# Mutating a nanobody against a Skp1-related protein

The target was a Skp1-related protein, or possibly one domain of it, from Spirurina nematodes. Its site was a largely helical surface with adjoining loops and a short stretch of strand, mixing acidic, polar and hydrophobic side chains.

Target sequence: MSETEVTQSDKRSINLLTIDGVKIRVDMDVISQSKTIRNMLTDLLIDQVDDSQPAFDLPIQLPASTMKKVLEWCEHQVHLEPNMIDSEEQKSWKNSFLNLPDCNQLFELVQAANYLDVGDLLSAGCKTIAALIKGKSVEELREFFHIENDFTPEEEARVREENAWCEM

Starting nanobody (VHH) sequence: QVKLQESGGGLVQPGGSLRLSCASSVPILEFNVMGWYRQAPGKQRELVAGITIRDRISYADSVKGRFTISRDDAKNTVFLQMNSLTTEDTAVYYCNARPAGGGPDDAYWGQGTQVTVSS

Here is the predicted structure of the unmutated complex.
């Protein structure tokens, strides 16, 4: 075998334990795209004497379905060749990946990317939301988000602020 | 703060060789991709060679077969071996590293090292 595997103390993967009890085994370089998880792992190594265990269960406050969607993005990114960064194929893949059946799934994915601090996914997700809500009236936004007609003034202001928050 | 330090640039005759190094202040395993860009006067910055954490490598067409990128995780360093240099390789060469999970605007850049190929 010609290439030496990249190793850090021989650890190659961890288990993510989702809130619905699913264990997801993931390679370290895949999940290191989450700054939140990187920080958790750094803190644990600081608190531990040795790294003698080959696998570690890391609790994650996300359901498995959402976590797997984030991991699909991260898996795609680690397999990219360097010259694909600005390719039309990559742009098409991102658009297809974020073209979800309903906006609640897109919101859940963007919220998960924010919680996990997967910056690339968060940015792409916010651009997608911004494109979907561009030029919509308050009434159209209610239908888009399936929000009932009981907005308080405070909630209406928050919806408008979220519109501005997601712009690039 | 992450810092990338290039070295190995200089003046060389056509047909000559240079080896560029880019030392990182943090483990290079924290980056999904590292590589070398170059910018000649009056031209846009272009990717010369890149290498990912999974050892996937890309080269610009103009340098294929002449340049070789490699990395040494123990030294936190990425190298660019440049052989059979021509005057068209004259440029400032920049080290670039994209953090895991980051977009293009999150990349770290070195200060650049001048490579001049001249008789």
């Amino acid at each position: 075998m010609s290439e030496t595997e990249v190793t850090q103390s021989d650890k190659r993967s961890i288990n993510l334990l989702t809130i619905d009890g699913v264990k997801i085994r993931v390679d370290m370089d895949v999940i290191s795209q989450s700054k939140t998880i990187r920080n958790m792992l750094t803190d644990l190594l600081i608190d531990q004497v040795d790294d003698s265990q080959p696998a570690f269960d890391l609790p994650i406050q996300l359901p498995a379905s959402t976590m797997k969607k984030v991991l699909e993005w991260c898996e795609h990114q680690v397999h990219l060749e360097p010259n694909m960064i600005d390719s039309e194929e990559q742009k098409s893949w991102k658009n297809s990946f974020l073209n979800l059946p309903d906006c609640n799934q897109l919101f859940e994915l963007v919220q998960a990317a924010n919680y996990l601090d997967v910056g690339d996914l968060l940015s792409a997700g916010c651009k997608t939301i911004a494109a979907l809500i561009k030029g919509k009236s308050v009434e159209e936004l209610r239908e888009f988000f399936h929000i009932e007609n009981d907005f308080t003034p405070e909630e209406e202001a928050r919806v408008r602020e979220e519109n501005a928050w997601c712009e690039m | 703060q992450v810092k990338l330090q290039e070295s190995g640039g200089g003046l060389v005759q056509p047909g000559g060789s240079l080896r560029l190094s880019c030392a990182s202040s943090v483990p290079i395993l924290e980056f999904n991709v590292m590589g070398w860009y170059r910018q000649a006067p009056g031209k846009q910055r272009e990717l010369v060679a890149g290498i990912t954490i999974r050892d996937r490598i890309s080269y610009a067409d103009s340098v294929k077969g002449r340049f070789t990128i490699s990395r040494d995780d123990a030294k936190n360093t990425v190298f660019l071996q440049m052989n059979s240099l021509t005057t068209e390789d004259t440029a400032v060469y920049y080290c670039n590293a994209r953090p895991a999970g980051g977009g293009p605007d999150d990349a770290y850049w070195g200060q650049g090292t001048q490579v001049t190929v001249s008789s």

All structures and effects described here were predicted by a structural model and, though plausible, remain unverified by experiment. Numbering is sequential along each chain and follows no antibody scheme.

In the starting complex, the binder's second complementarity-determining region (CDR2) lay against target Asp27, Asp29 and the stretch from Val78 to Asn83. CDR1 met target Pro82 and Ile85, while CDR3 reached target Gln33, Arg38, Gly119 and Asp120. Each candidate was made from, and compared with, the parent sequence, meaning the best design up to that point.

## Val33→Ile

The CDR1 mutation Val33→Ile was expected to give a weaker binder and was discarded. Both side chains rested against target Pro82 and Ile85. The extra carbon found no new partner, which suggested that valine already filled the available space.

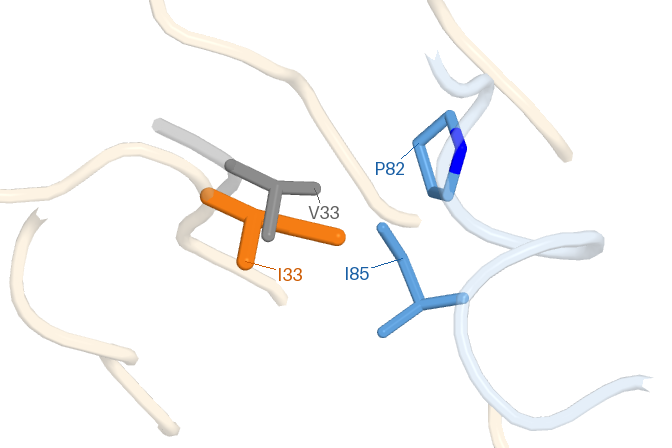
Val33→Ile, with the old side chain in gray, the new one in orange, and target Pro82 and Ile85 in blue. Only one of the repeated predictions is pictured each time, with dashes for its possible hydrogen bonds; the text counts only contacts that most of the models share.

## Gly50→Val and Ile51→Asp

A candidate combining Gly50→Val and Ile51→Asp was expected to be a far weaker binder and was dropped. Both original CDR2 residues only grazed target Pro82, and the candidate could not be placed reliably on the target. Valine may have crowded a tight space, or aspartate may have disturbed the fold by putting a charge where a hydrophobic group had been.

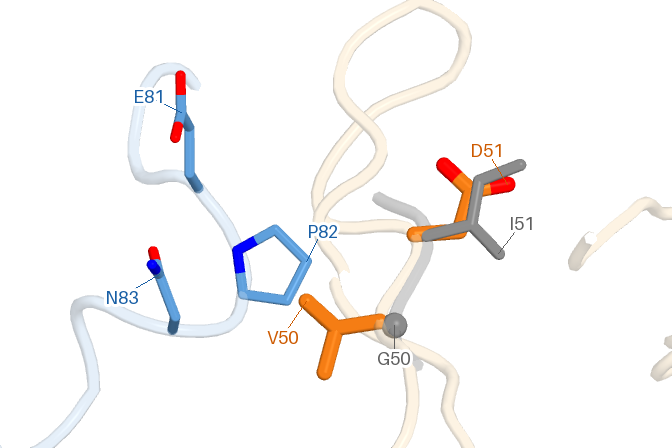
Gly50→Val and Ile51→Asp overlaid on the parent's pose, near target Glu81, Pro82 and Asn83.

## Gly103→Arg

With Gly103→Arg in CDR3, the prediction was a weaker binder, so glycine stayed. It had brushed target Asp120, whereas arginine lay against target Ser123. The nanobody also shifted, and its Ser58 lost a hydrogen bond to the backbone of target Asn83. The new contact apparently did not repay that disturbance.

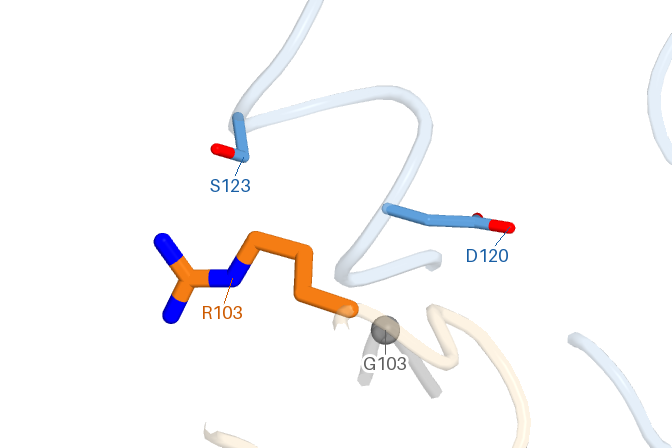
Gly103→Arg with target Asp120 and Ser123.

## Arg56→Ile and Ala100→Leu

Together, Arg56→Ile and Ala100→Leu were expected to make a stronger binder, and this candidate became the parent sequence. In CDR2, isoleucine kept arginine's contact with target Glu81 and added target His79. In CDR3, leucine kept alanine's contact with target Gln33 and added target Ser32, although a backbone hydrogen bond to target Arg38 was lost. Broader nonpolar packing probably explained the gain, but neither mutation could be credited alone.

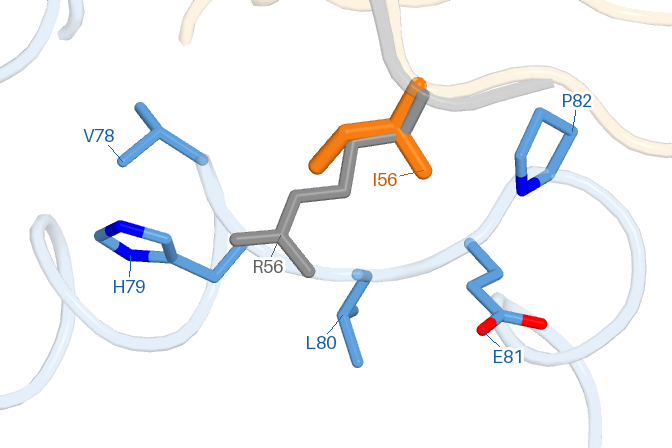
Arg56→Ile beside the target segment from Val78 to Pro82.

## Leu29→Ser

Leu29→Ser left the expected binding about the same and was not adopted. Neither residue at this CDR1 position held a lasting contact with the target. Binder Leu47, in the framework, gained a contact with target Pro82 without evident benefit.

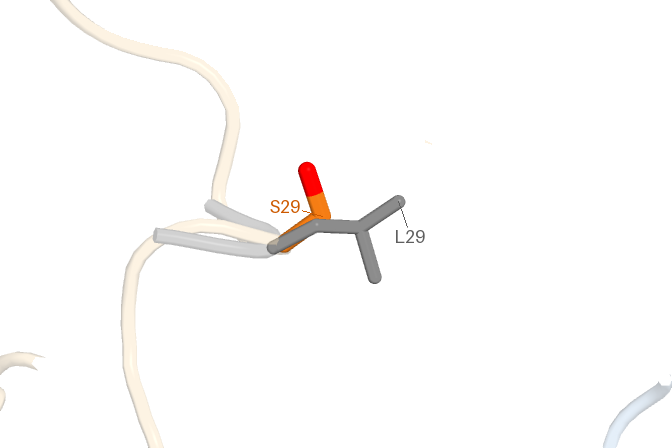
Leu29→Ser, with no target residue close enough to show.

## Ala107→Asp

The candidate carrying Ala107→Asp was expected to be a stronger binder and took over as the parent sequence. Neither alanine nor aspartate at this CDR3 position engaged the target consistently, so the contacts did not explain the improvement.

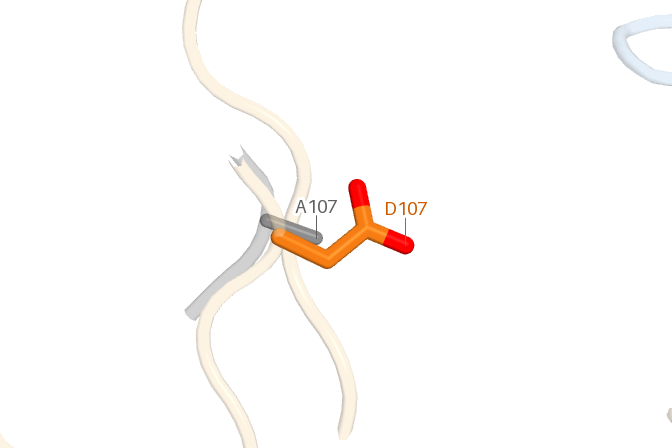
Ala107→Asp, with no target residue near enough to draw.

## Gly50→Asp and Leu100→Tyr

Pairing Gly50→Asp with Leu100→Tyr was expected to yield a much weaker binder, and neither mutation was kept. In the parent, binder Gly50 skimmed target Pro82 and binder Leu100 sat against target Ser32 and Gln33. The candidate had no dependable binding geometry. A buried charge at position 50 or an oversized ring at position 100 could have been responsible.

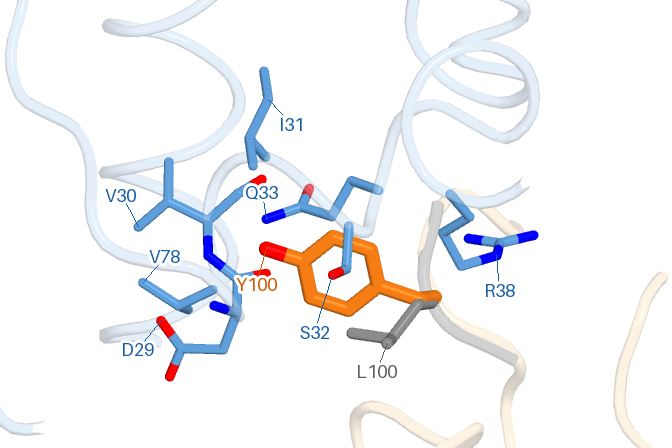
Leu100→Tyr overlaid on the parent's pose, near target Ser32, Gln33, Arg38 and Val78.

## Gly50→Tyr and Ile56→Leu

For Gly50→Tyr with Ile56→Leu, a far weaker binder was expected, and the parent sequence stood. No trustworthy complex emerged to show what became of the contacts of binder Ile56 with target His79 and Glu81. Valine, aspartate and tyrosine at binder position 50 had now all accompanied large losses, suggesting little room beside target Pro82. Each had come with a second mutation, however, so this remained an inference.

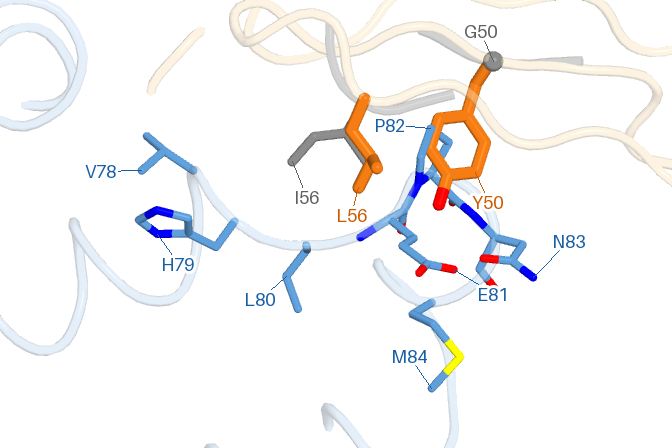
Gly50→Tyr and Ile56→Leu superimposed on the parent's pose, along target Val78 to Met84.

## Glu30→Ser

The Glu30→Ser candidate was expected to bind about as well as the parent sequence, which was retained. This CDR1 position had no stable target partner before or after. Binder Arg54 lost its packing against target Asp29, at no apparent cost.

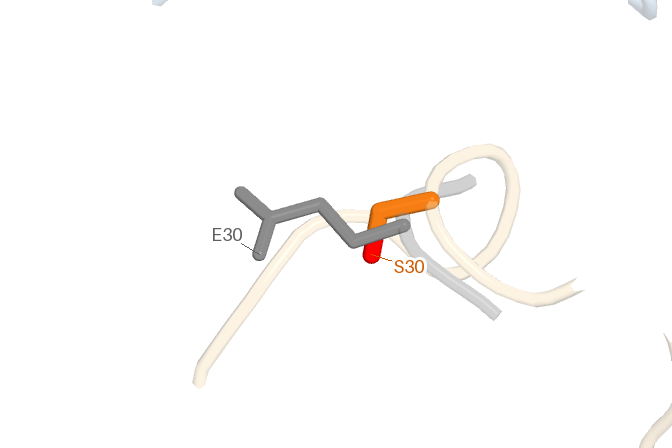
Glu30→Ser, with no target residue within drawing distance.

## Asn32→Leu

Asn32→Leu in CDR1 was expected to produce a stronger binder and was carried into the parent sequence. Asparagine had made only glancing contact with target Gln77, Val78 and Ile85, whereas leucine settled against Gln77 and Val78. A nonpolar side chain probably suited the valine and the methylene groups of the glutamine better than a polar amide did.

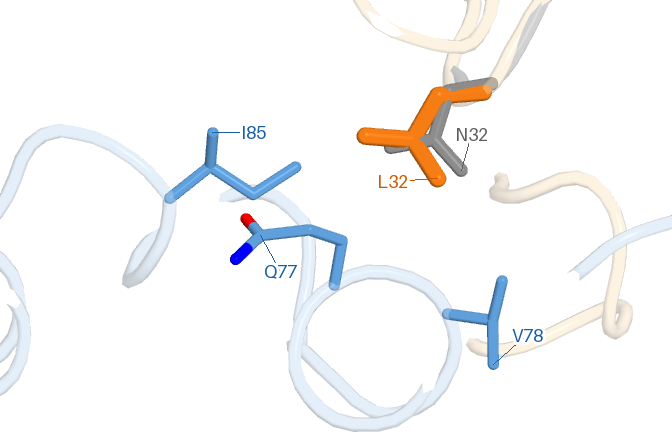
Asn32→Leu with target Gln77, Val78 and Ile85.

## Thr52→Trp

A far weaker binder was expected from Thr52→Trp, which was rejected. Threonine in CDR2 had rested on target Pro82, but with tryptophan the nanobody could not be positioned with confidence. The indole ring was probably too large for a place already in contact with the target.

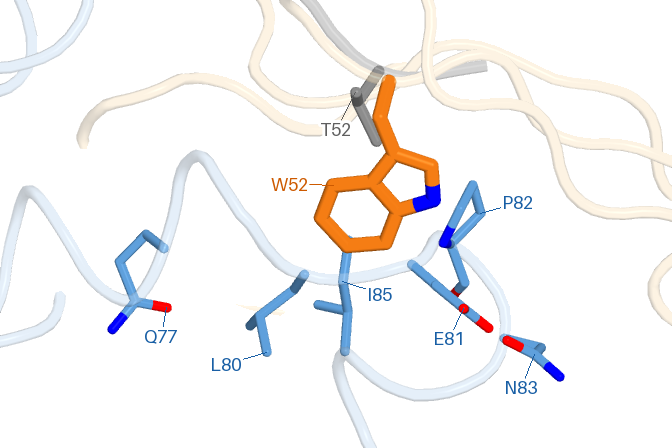
Thr52→Trp overlaid on the parent's pose, near target Gln77, Pro82, Asn83 and Ile85.

## Val33→Trp and Arg54→His

The candidate with Val33→Trp and Arg54→His was expected to be a much weaker binder and was set aside. Tryptophan met the same target residues as valine, Pro82 and Ile85. Binder Arg54 had formed salt bridges with target Asp27 and Asp29, made a backbone hydrogen bond to target Gln8, and leaned on target Val78.

Histidine still touched Val78, and it packed against and hydrogen-bonded to Asp29, but the salt bridges and the Gln8 bond were gone. Binder Ile53 also lost contact with target Asp29. The missing charge pairing was a likely cause, though bulk at position 33 may have contributed.

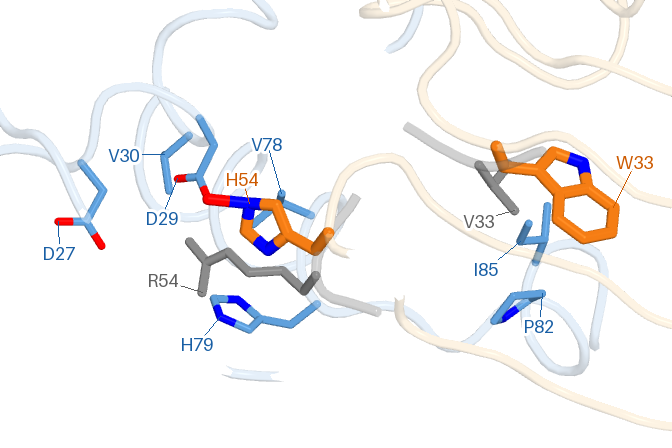
Val33→Trp and Arg54→His with target Asp27, Asp29, Val78, Pro82 and Ile85.

## Pro104→Val

Pro104→Val made little difference to the expected binding, and proline remained. Either residue at this CDR3 position only brushed target Asp86, so there was probably little to gain or lose.

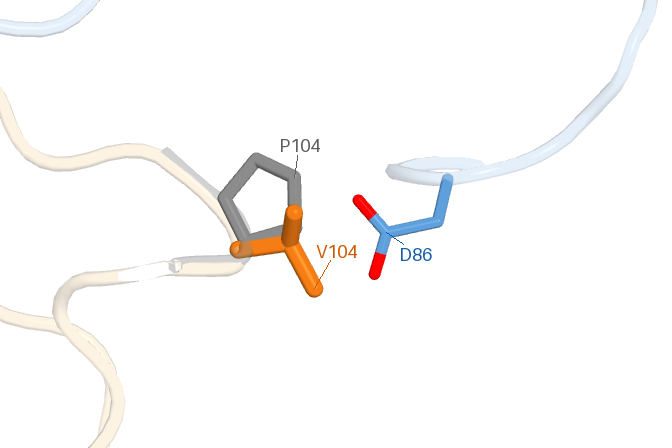
Pro104→Val beside target Asp86.

## Ser58→Tyr

With Ser58→Tyr in CDR2, a binder of similar strength was expected, and the parent sequence was unchanged. Serine had packed against target Pro82 and Asn83 and formed hydrogen bonds with Asn83, including its backbone. Tyrosine kept the packing without those bonds, its larger surface perhaps making up the difference.

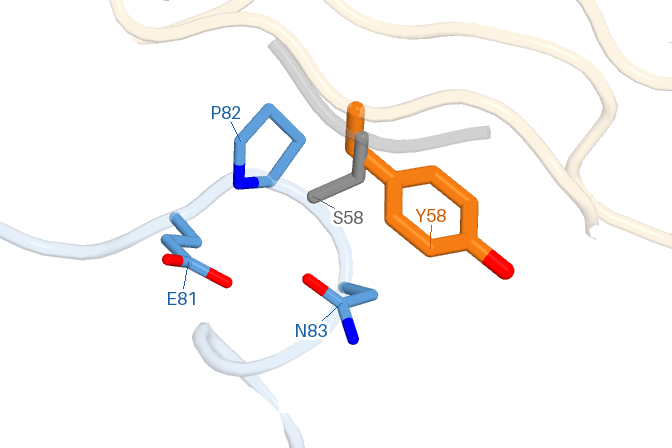
Ser58→Tyr with target Glu81, Pro82 and Asn83.

## Leu32→Asn and Ile56→Arg

Restoring starting residues through Leu32→Asn and Ile56→Arg was expected to give a weaker binder, so leucine and isoleucine stayed. Position 32 went from packing against target Gln77 and Val78 to merely grazing them and Ile85. Position 56 kept target Glu81 but lost His79. Binder Arg54 also came near the like charge of target Lys11. The result fitted a preference for aliphatic packing, without separating the two positions.

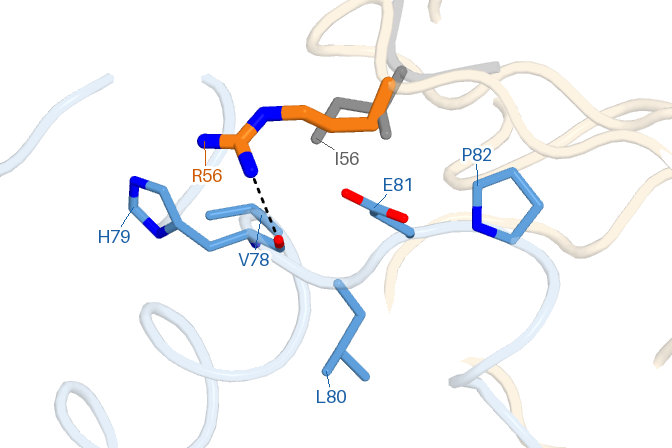
Ile56→Arg beside the target segment from Val78 to Pro82.

## Leu32→Asn and Ile53→Phe

A candidate bearing Leu32→Asn and Ile53→Phe was expected to be a weaker binder and was not kept. Asparagine traded leucine's packing against target Gln77 and Val78 for a hydrogen bond to target Gln33. Phenylalanine in CDR2 kept the contact with target Asp29 and added Val78.

Elsewhere, binder Arg54 lost its salt bridge to target Asp27 and approached target Lys11. Binder Leu100 exchanged target Gln33 for Arg38, and binder Gly101 gained a backbone hydrogen bond to target Gln33. The new contacts apparently failed to offset the lost packing and charge pairing, though phenylalanine's own effect was unclear.

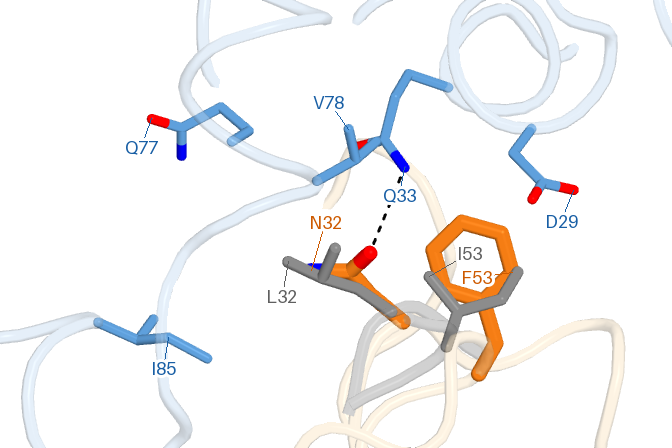
Leu32→Asn and Ile53→Phe with target Asp29, Gln33, Gln77, Val78 and Ile85.

## Gly102→Ala

Gly102→Ala was expected to make neither a stronger nor a weaker binder and was left out. Both residues at this CDR3 position lay at the fringe of target Asp120, and the added methyl group found no new partner.

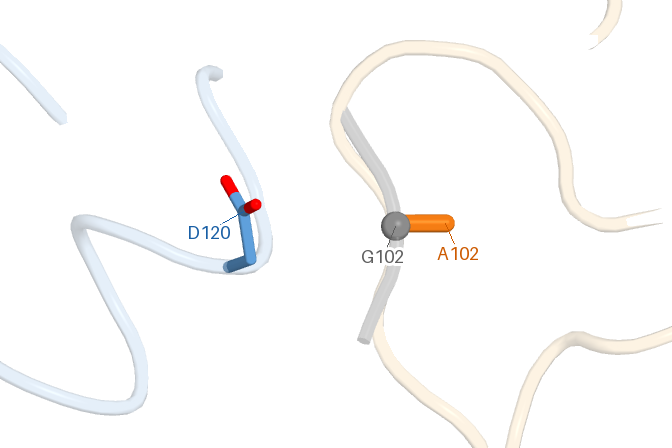
Gly102→Ala beside target Asp120.

## Leu32→Val and Leu100→Phe

Combining Leu32→Val with Leu100→Phe was expected to give a far weaker binder, and the parent sequence was retained. The shorter valine lost target Val78 and scarcely reached target Gln77. Phenylalanine kept target Gln33 but exchanged Ser32 for Val78. Too little reach at position 32, an ill-fitting ring at position 100, or both could have caused the loss.

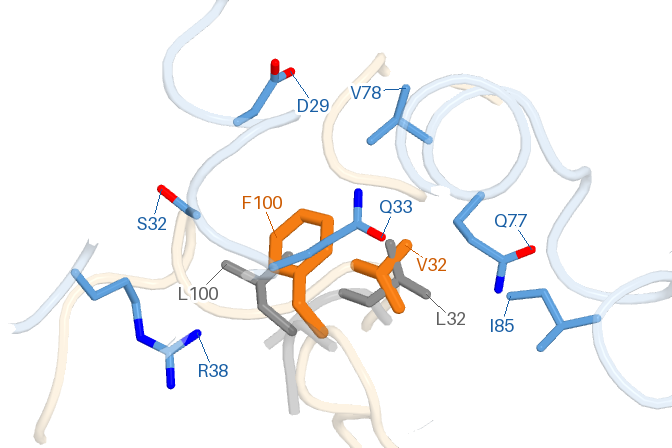
Leu32→Val and Leu100→Phe with target Ser32, Gln33, Gln77 and Val78.

## The resulting design

The best design overall carried Asn32→Leu, Arg56→Ile, Ala100→Leu and Ala107→Asp. It was expected to be a far stronger binder than the starting nanobody, and its interface was modelled with confidence.

Final sequence: QVKLQESGGGLVQPGGSLRLSCASSVPILEFLVMGWYRQAPGKQRELVAGITIRDIISYADSVKGRFTISRDDAKNTVFLQMNSLTTEDTAVYYCNARPLGGGPDDDYWGQGTQVTVSS

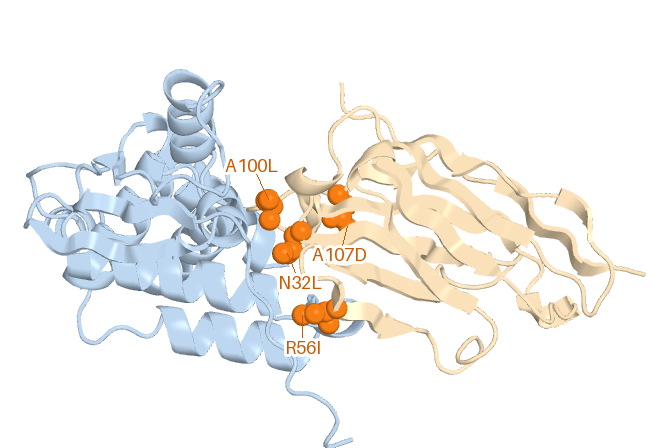
The whole final complex, with the target in pale blue, the binder in pale orange, and side chains that differ from the start as orange spheres.

## What this target wanted from a binder

The predictions favored medium-sized aliphatic side chains where packing could be extended. The clearest case was binder Leu32 against target Gln77 and Val78. Binder Ile56 against target His79 and Glu81, and binder Leu100 against target Ser32 and Gln33, were supported as a pair. Aspartate was also favored at binder position 107, for reasons the contacts did not reveal.

Polar contacts carried much of the remaining modelled interface. The predictions favored keeping a positive charge at binder Arg54, opposite target Asp27 and Asp29. Binder Ser58 hydrogen-bonded to target Asn83, though tyrosine served about as well. Binder Arg98 formed a salt bridge with target Asp86, and binder Gly101 bonded backbone to backbone with target Gly119 and Asp120, but neither position was varied.

Around target Pro82, the predictions favored the compact binder residues Val33, Gly50 and Thr52. They argued against added bulk there and against arginine at position 103. Aromatic rings at position 100 also looked unfavorable, although that evidence, as for positions 50 and 54, came only from paired mutations. The mutations tried at binder positions 29, 30, 102 and 104, which had little or no contact with the target, offered no predicted advantage.